# Shaping a nanobody against the toxin RelE

This site on the addiction module toxin RelE poses a mixed chemical problem. A binder has to cover hydrophobic side chains on helices and a neighbouring strand, while compensating the charged and polar groups beside them for any water it displaces. Every structure and outcome here is computed, and none rests on a binding measurement.

Target sequence: MYEIIISEKLSKKLIKLRKKNILQFNAIFKKAEEIQIDPQRYKNLRYPLNNLKRVHIDSHFVLLYSVDEETKTIILEDFIHHDFAY

Starting nanobody: QLQLVETGGGLVKPGGSLRLSCVVSGFSVFEHAMAWVRQAPGKELEWVSSIFDLRESTYYEDSVKGRFTISTDNAKNTLYLQMSSLKPEDTAVYYCARVSMFSTEIYYWGQGTQVTVSS

Co-folded model of the target and the binder:
Amino acid sequence: MYEIIISEKLSKKLIKLRKKNILQFNAIFKKAEEIQIDPQRYKNLRYPLNNLKRVHIDSHFVLLYSVDEETKTIILEDFIHHDFAY
Amino acid sequence: QLQLVETGGGLVKPGGSLRLSCVVSGFSVFEHAMAWVRQAPGKELEWVSSIFDLRESTYYEDSVKGRFTISTDNAKNTLYLQMSSLKPEDTAVYYCARVSMFSTEIYYWGQGTQVTVSS
Repeated sequence: MYEIIISEKLSKKLIKLRKKNILQFNAIFKKAEEIQIDPQRYKNLRYPLNNLKRVHIDSHFVLLYSVDEETKTIILEDFIHHDFAY
Repeated sequence: QLQLVETGGGLVKPGGSLRLSCVVSGFSVFEHAMAWVRQAPGKELEWVSSIFDLRESTYYEDSVKGRFTISTDNAKNTLYLQMSSLKPEDTAVYYCARVSMFSTEIYYWGQGTQVTVSS
């Protein structure tokens, strides 16, 4: 239904994560599957980017994504420490 | 613009080999789930094989396991299907596709290349 695209920034981080923390790597893809089923499930950031959403992967890290409803596309944007995601 | 262009099809005798290529432009084959699918005359579309390089995962339909090998060349942004021990039942139009990483949904596919396995 929704197409999932991985940003270039996230792709580079995933290559490193695959080698250094396979549990987080797999958790990102498990969460991405959940997001595909219900893309609007998680709340938007307060930030000026109203279409940017965050979801916890674990207690310290979040996956950032956006949803383009016109094209039915989910963009997995970044994986960052939750302290930098407002 | 997204473009997927299949080449390498042809006529081959049973037991022979072919290598299909799919040159992709507009997106990276490394970052997307990619597949080969085929359709024989009068038959429904059949999954052959898929690959998702970022996750280091591959899939093969049981009927082609051990005979076909899917691969990519990221520098050339190209998807391959190496086919060996070909059988008449492998005769079909073969399509390169960008597919869902979680389901069998096909997002984009090329125009296809004909493979005919006959004496």

Numbering is sequential along each chain, with no antibody scheme. Target residues are labelled RelE, and all others are the nanobody's.

At the start, CDR1 meets RelE Ser11 and Ile15, while CDR2 covers RelE Leu14, Arg18, Phe25 and Phe29. CDR3 spans the target's N-terminal segment and the helix bearing RelE Phe29. Each variant is made from, and compared with, the best design so far, called the reference.

## 1. Leu54 to Thr, Tyr108 to His

Predicted affinity falls sharply. In the reference, Leu54 in CDR2 rests against RelE Leu14 and Phe29, while Tyr108 in CDR3 only grazes RelE Glu3. Smaller, polar threonine may cover that hydrophobic patch poorly, but the variant has no reliable pose and neither change is isolated.

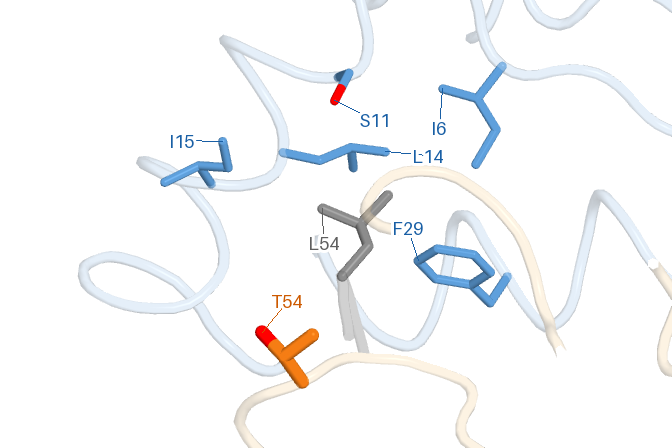
Leu54 to Thr, overlaid on the reference pose near RelE Leu14 and Phe29, with the old side chain gray, the new orange and target residues blue. Dashes in these pictures mark polar contacts in a single prediction; a bond that most other predictions lack is treated as absent in the text.

## 2. Glu31 to Leu

Computed binding goes up, making this the reference. Glu31 in CDR1 both packs against RelE Ser11 and hydrogen bonds to it, whereas leucine keeps only the packing. Possibly that bond does not repay the cost of partly burying a carboxylate.

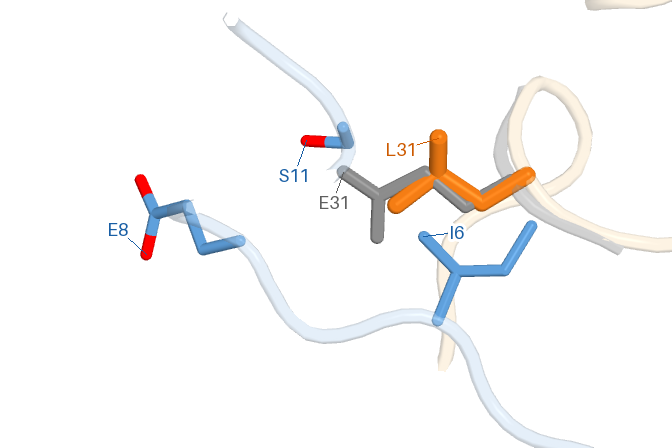
Glu31 to Leu beside RelE Ile6, Glu8 and Ser11.

## 3. Leu31 to His, Phe102 to Tyr

The pair sends computed binding far down, and its placement is uncertain. Histidine puts a polar ring where leucine meets RelE Ser11. Tyrosine adds a hydroxyl to the CDR3 ring nestled among RelE Ile4, Phe29, Ala32 and Glu33. Either polar group could be costly to bury.

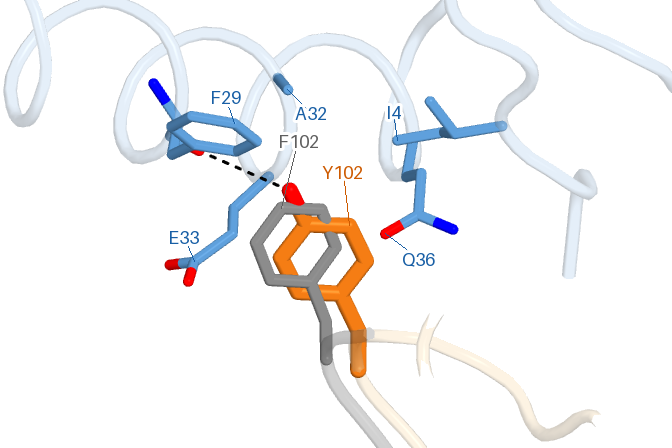
Phe102 to Tyr among RelE Ile4, Phe29, Ala32 and Glu33.

## 4. Arg55 to Met, Tyr107 to Asn

Predicted affinity falls steeply, with no dependable pose. Arg55 in CDR2 normally lies against RelE Phe25 and Phe29, whose rings may favor its positive charge. Methionine removes that charge, while asparagine removes the CDR3 ring lying on RelE Glu3.

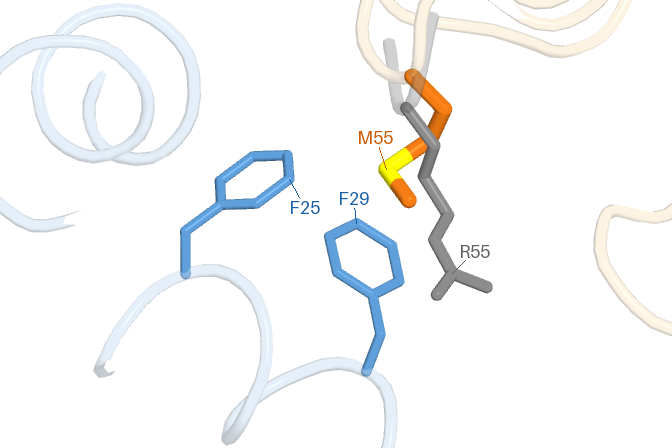
Arg55 to Met beside RelE Phe25 and Phe29.

## 5. Phe52 to Leu, Tyr107 to Phe

Here computed binding goes down. Leu52 in CDR2 loses the hold on RelE Phe29, whereas Phe107 still meets RelE Glu3. Met101 also slips off RelE Ile4, and Phe102 off RelE Phe29, suggesting that the hydrophobic centre loosens as a whole.

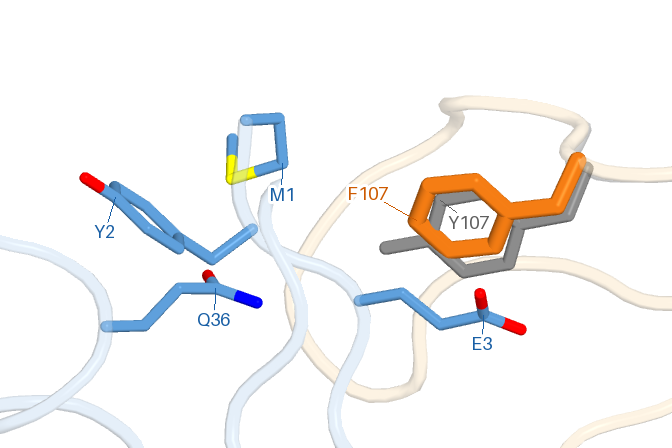
Tyr107 to Phe near RelE Met1, Tyr2 and Glu3.

## 6. Val99 to Thr, Tyr107 to Phe

Predicted affinity rises, and both CDR3 changes carry forward. Position 99 has no lasting target contact before or after, and the ring at 107 stays on RelE Glu3, so the contacts do not explain the gain. The result does make Leu52 the likelier problem in variant 5.

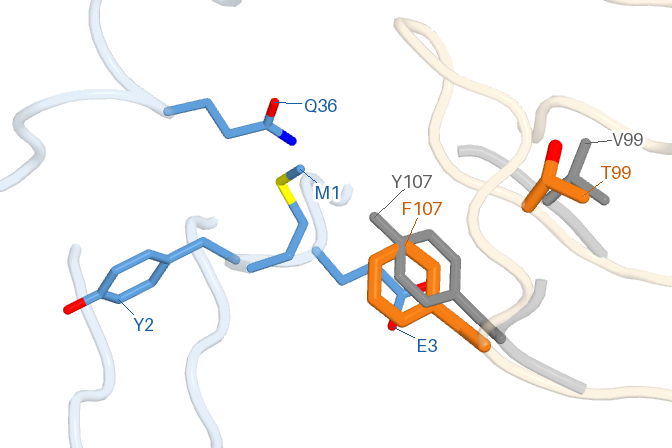
Tyr107 to Phe and Val99 to Thr, with RelE Met1, Glu3 and Gln36.

## 7. Met101 to Val

Computed binding goes down a long way. Met101 in CDR3 bridges RelE Ile4 and Phe29, but valine only brushes the former. Both side chains are hydrophobic, so methionine's reach and flexibility probably matter.

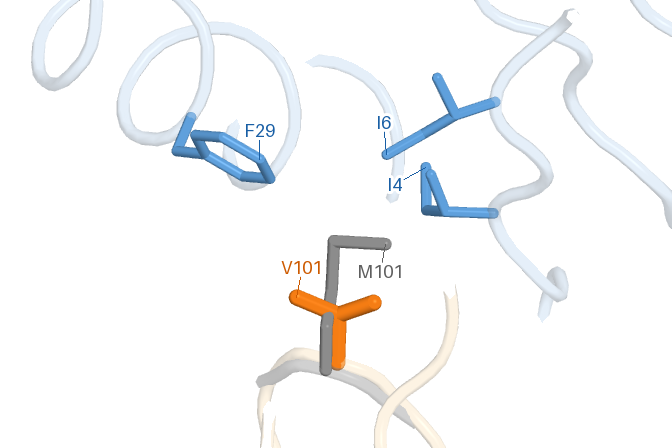
Met101 to Val beside RelE Ile4, Ile6 and Phe29.

## 8. His32 to Ser, Asp53 to Glu, Ser100 to Asp, Glu105 to Asn

With these changes predicted affinity rises, and all enter the reference. Where Ser100 skims RelE Gln36, Asp100 hydrogen bonds to it and packs against RelE Met1. Asn105 keeps its position's contact with RelE Met1, Glu53 keeps a backbone hydrogen bond with RelE Arg18, and Ser32 gives up a faint touch on RelE Ile5.

Elsewhere, Arg98 gains a hydrogen bond to the RelE Ile4 backbone, Tyr108 gains one to RelE Glu3, and Phe107 reaches RelE Met1. CDR3 seems better seated, though no single change can take the credit.

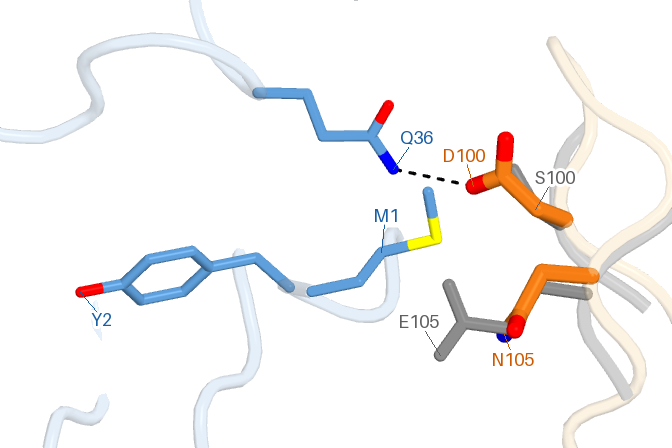
Ser100 to Asp and Glu105 to Asn near RelE Met1, Tyr2 and Gln36.

## 9. Asp100 to Ser, Phe107 to Ile

Predicted affinity falls. Both positions let go of RelE Met1, the hydrogen bond to RelE Gln36 disappears, and Tyr108 leaves RelE Glu3. Although Ile107 still touches RelE Glu3, the smaller side chains appear to hold the target's N-terminus less well.

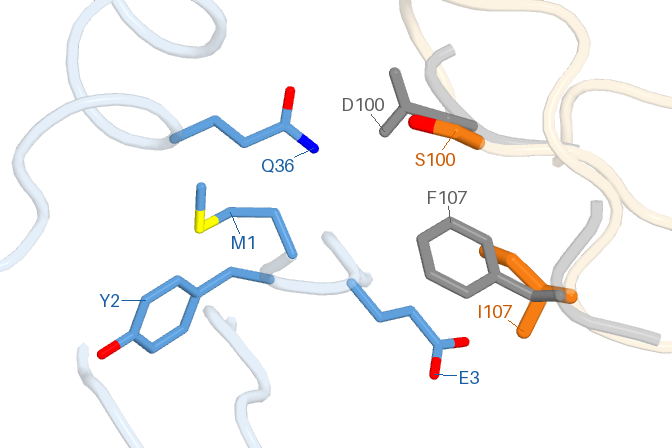
Phe107 to Ile and Asp100 to Ser, with RelE Met1, Glu3 and Gln36.

## 10. Phe30 to Val, Phe52 to Leu, Arg55 to Tyr, Asp100 to Met

Computed binding goes down heavily, and no trustworthy pose emerges. The changes shrink side chains covering RelE Ile15 and Phe29, remove the cation beside RelE Phe25, and replace the carboxylate bonded to RelE Gln36. With every CDR altered, the cause cannot be located.

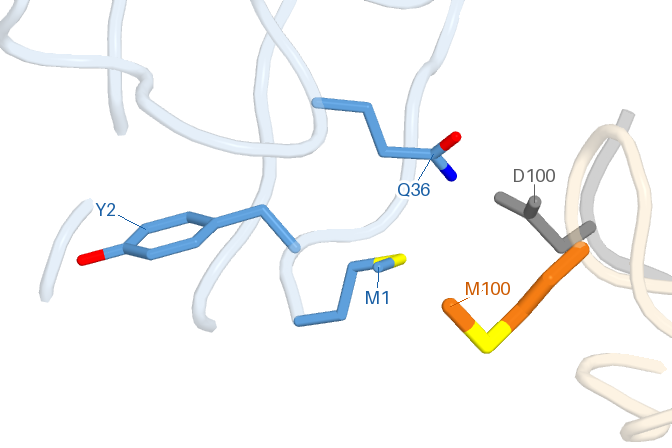
Asp100 to Met near RelE Met1, Tyr2 and Gln36.

## 11. Ser103 to Phe

The result is a large fall in predicted affinity. Ser103 hardly reaches RelE Met1, and phenylalanine finds no stable partner. Meanwhile Asp100 loses its bond to RelE Gln36, and Phe102 loses RelE Ile4 and Phe29. The added bulk probably distorts CDR3.

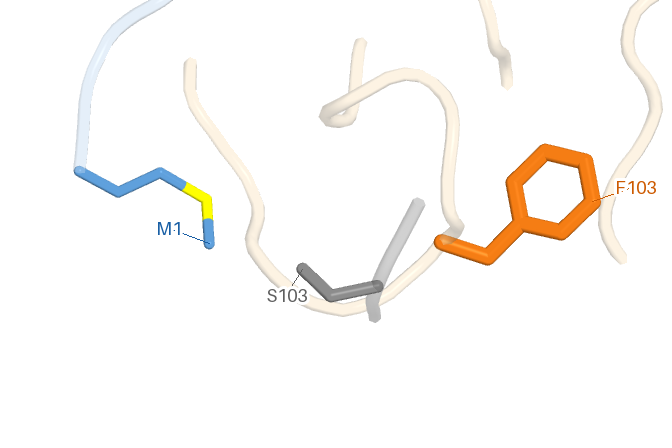
Ser103 to Phe beside RelE Met1.

## 12. Leu31 to Asp, Glu53 to Asp, Thr58 to Ile, Asp100 to Gly

Predicted affinity falls markedly, leaving the pose unresolved. Asp31 returns a carboxylate to the position facing RelE Ser11, and Gly100 deletes the side chain holding RelE Met1 and Gln36. Both are plausible causes, since Asp53 supports the RelE Arg18 backbone bond in earlier designs and Thr58 has no persistent target contact.

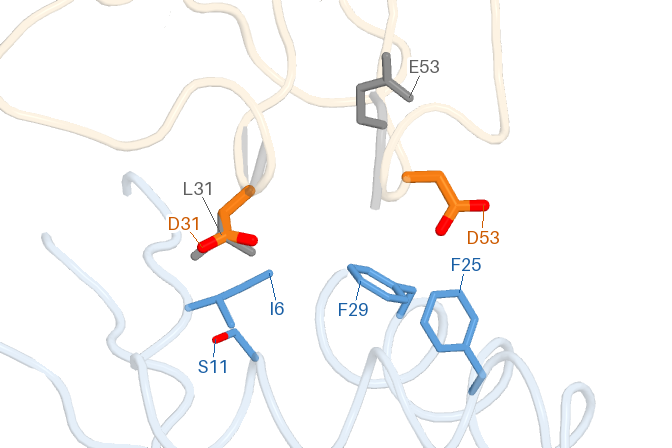
Glu53 to Asp and Leu31 to Asp, overlaid on the reference pose with RelE Ser11, Phe25 and Phe29.

## 13. Met101 to Tyr

Computed binding goes down. Tyrosine keeps RelE Ile4 and Phe29 and adds RelE Ile6, so the contacts alone do not explain the loss. A rigid, hydroxyl-bearing ring may fit this hydrophobic spot less comfortably than methionine.

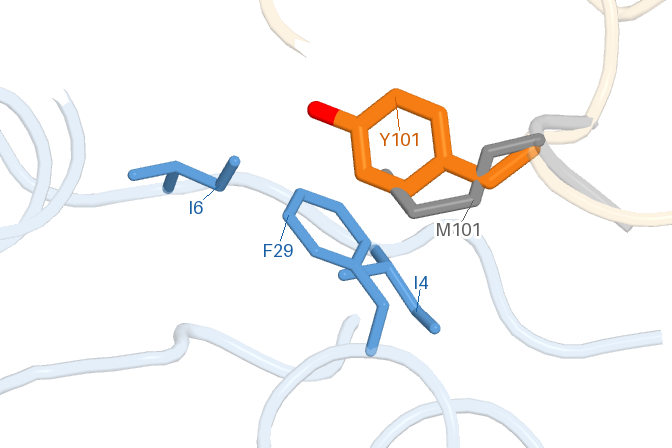
Met101 to Tyr among RelE Ile4, Ile6 and Phe29.

## 14. Asp100 to Gln, Phe107 to Tyr

For this pair, predicted affinity falls sharply. Gln100 stays on RelE Met1 but loses the bond to RelE Gln36. Tyr107 leaves RelE Met1 and hydrogen bonds to the backbone of RelE Tyr2 and Glu3. The new bonds apparently fail to offset what is lost.

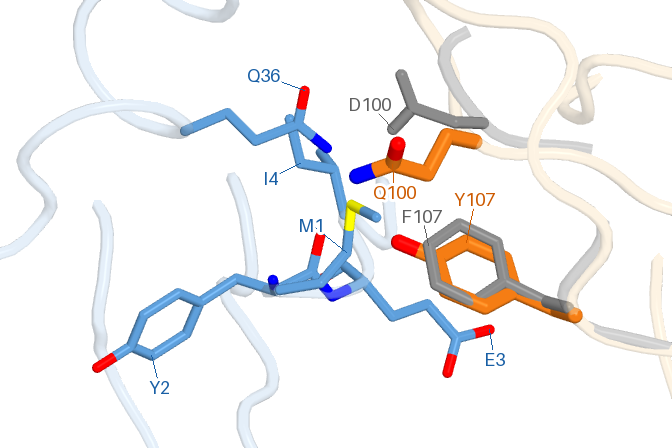
Phe107 to Tyr and Asp100 to Gln, with RelE Met1, Tyr2, Glu3 and Gln36.

## 15. Leu31 to Phe, Tyr108 to Glu

These changes bring computed binding down. Phe31 keeps RelE Ser11 and adds RelE Ile15, but Glu108 abandons RelE Glu3, and Arg98 loses its bond to the RelE Ile4 backbone. Repulsion between the glutamates could contribute, and the effect of Phe31 alone is unknown.

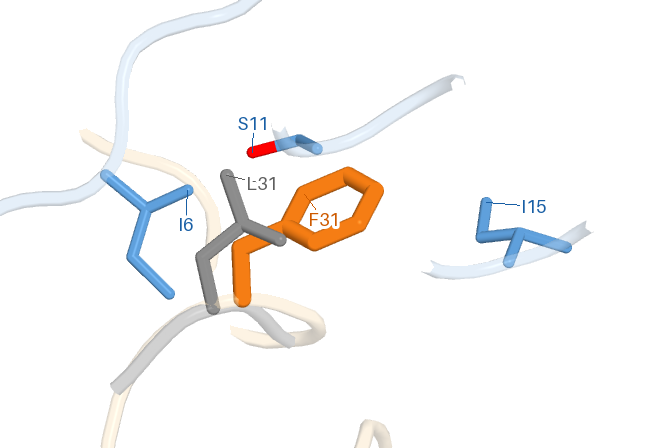
Leu31 to Phe beside RelE Ile6, Ser11 and Ile15.

## 16. Phe102 to Asn

Predicted affinity falls by a wide margin. The small amide keeps none of the ring's packing against RelE Ile4, Phe29, Ala32 and Glu33. Met101 shifts from RelE Ile4 toward RelE Glu33, and Asp100 loses its bond to RelE Gln36, suggesting that Phe102 anchors the loop.

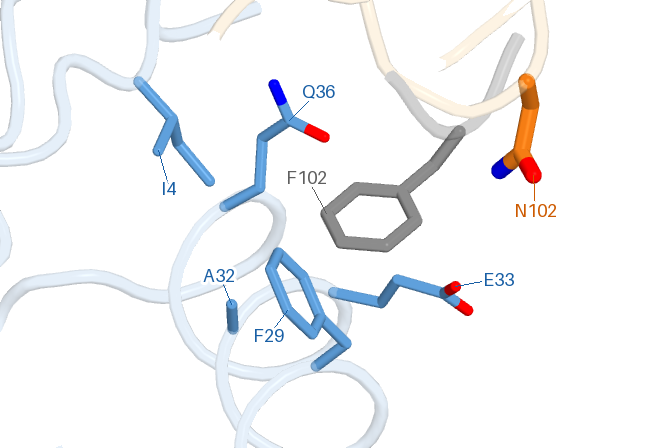
Phe102 to Asn among RelE Ile4, Phe29, Ala32 and Glu33.

## 17. Leu54 to Pro, Ser103 to Gly

Computed binding goes far down, without a credible pose. In the reference, Leu54 covers RelE Leu14, Phe25 and Phe29 and makes a backbone hydrogen bond with RelE Arg18. Proline has less reach and constrains the backbone, while glycine may make CDR3 too mobile.

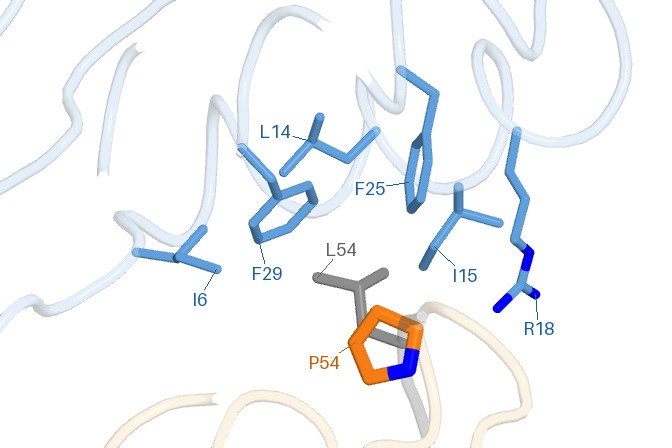
Leu54 to Pro, overlaid on the reference pose near RelE Leu14, Arg18, Phe25 and Phe29.

## 18. Phe30 to Leu, Phe102 to Tyr, Asn105 to Val, Phe107 to His

A steep fall in predicted affinity follows, and the binding geometry is uncertain. The replaced residues cover RelE Ile15, the patch around RelE Phe29, and RelE Met1 and Glu3. Tyr102 also appears in variant 3, which casts suspicion on its hydroxyl without isolating it.

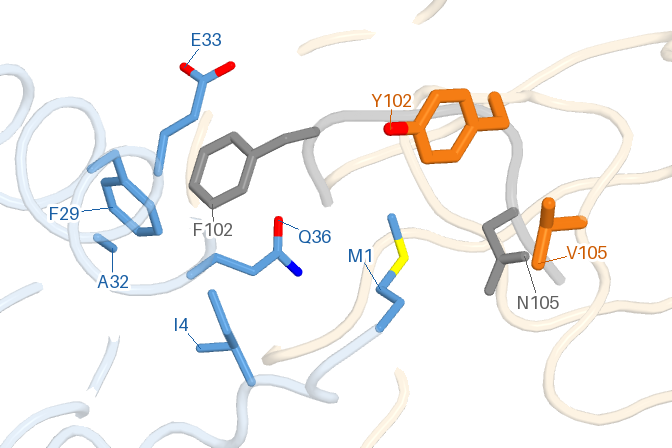
Phe102 to Tyr and Asn105 to Val, overlaid on the reference pose with RelE Met1, Ile4 and Phe29.

## 19. Leu31 to Ile

Predicted affinity is essentially unchanged, so Leu31 stays. Isoleucine also packs against RelE Ser11, while Met101 gains RelE Ile6 and Arg98 loses its bond to the RelE Ile4 backbone. Either aliphatic shape seems acceptable here.

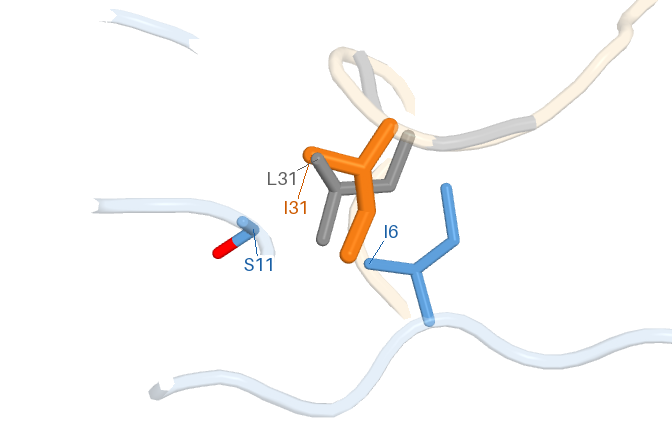
Leu31 to Ile beside RelE Ile6 and Ser11.

## What RelE wants from a binder

The best design is variant 8, whose predicted affinity is far above the starting design's and whose interface is confidently modelled. It carries Glu31 to Leu, His32 to Ser, Asp53 to Glu, Val99 to Thr, Ser100 to Asp, Glu105 to Asn and Tyr107 to Phe.

Final sequence: QLQLVETGGGLVKPGGSLRLSCVVSGFSVFLSAMAWVRQAPGKELEWVSSIFELRESTYYEDSVKGRFTISTDNAKNTLYLQMSSLKPEDTAVYYCARTDMFSTNIFYWGQGTQVTVSS

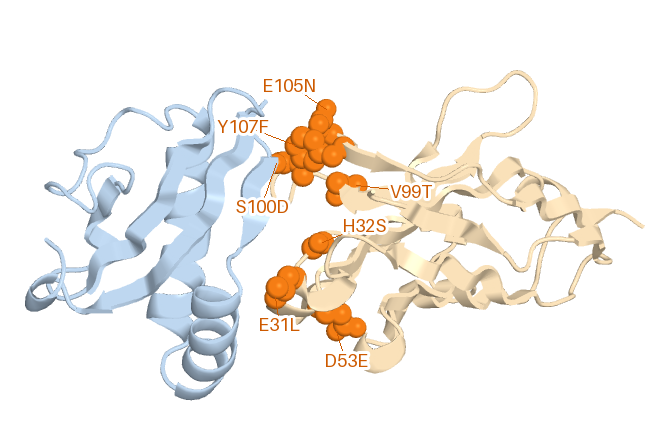
The final complex, with RelE pale blue, the nanobody pale orange and side chains that differ from the start as orange spheres.

The predictions favor close hydrophobic cover of RelE Ile4 and Phe29. Single changes give the clearest support to flexible methionine at 101, phenylalanine at 102 and, beside RelE Ser11, leucine or isoleucine at 31. Combined changes suggest keeping aromatic Phe30 and Phe52, aliphatic Leu54 and cationic Arg55 against the helices.

Around that centre, the favored arrangement pairs Asp100 with RelE Gln36, Arg98 and Tyr108 with RelE Glu3 through a salt bridge and a hydrogen bond, and Phe107 with RelE Met1. These preferences are less certain because none is tested alone.

The predictions argue against short or polar replacements in the hydrophobic centre, a carboxylate at 31 and a bulky ring at 103. More tentatively, they disfavor proline at 54 and glutamate at 108. An extra contact tends not to help when existing ones are lost along the way.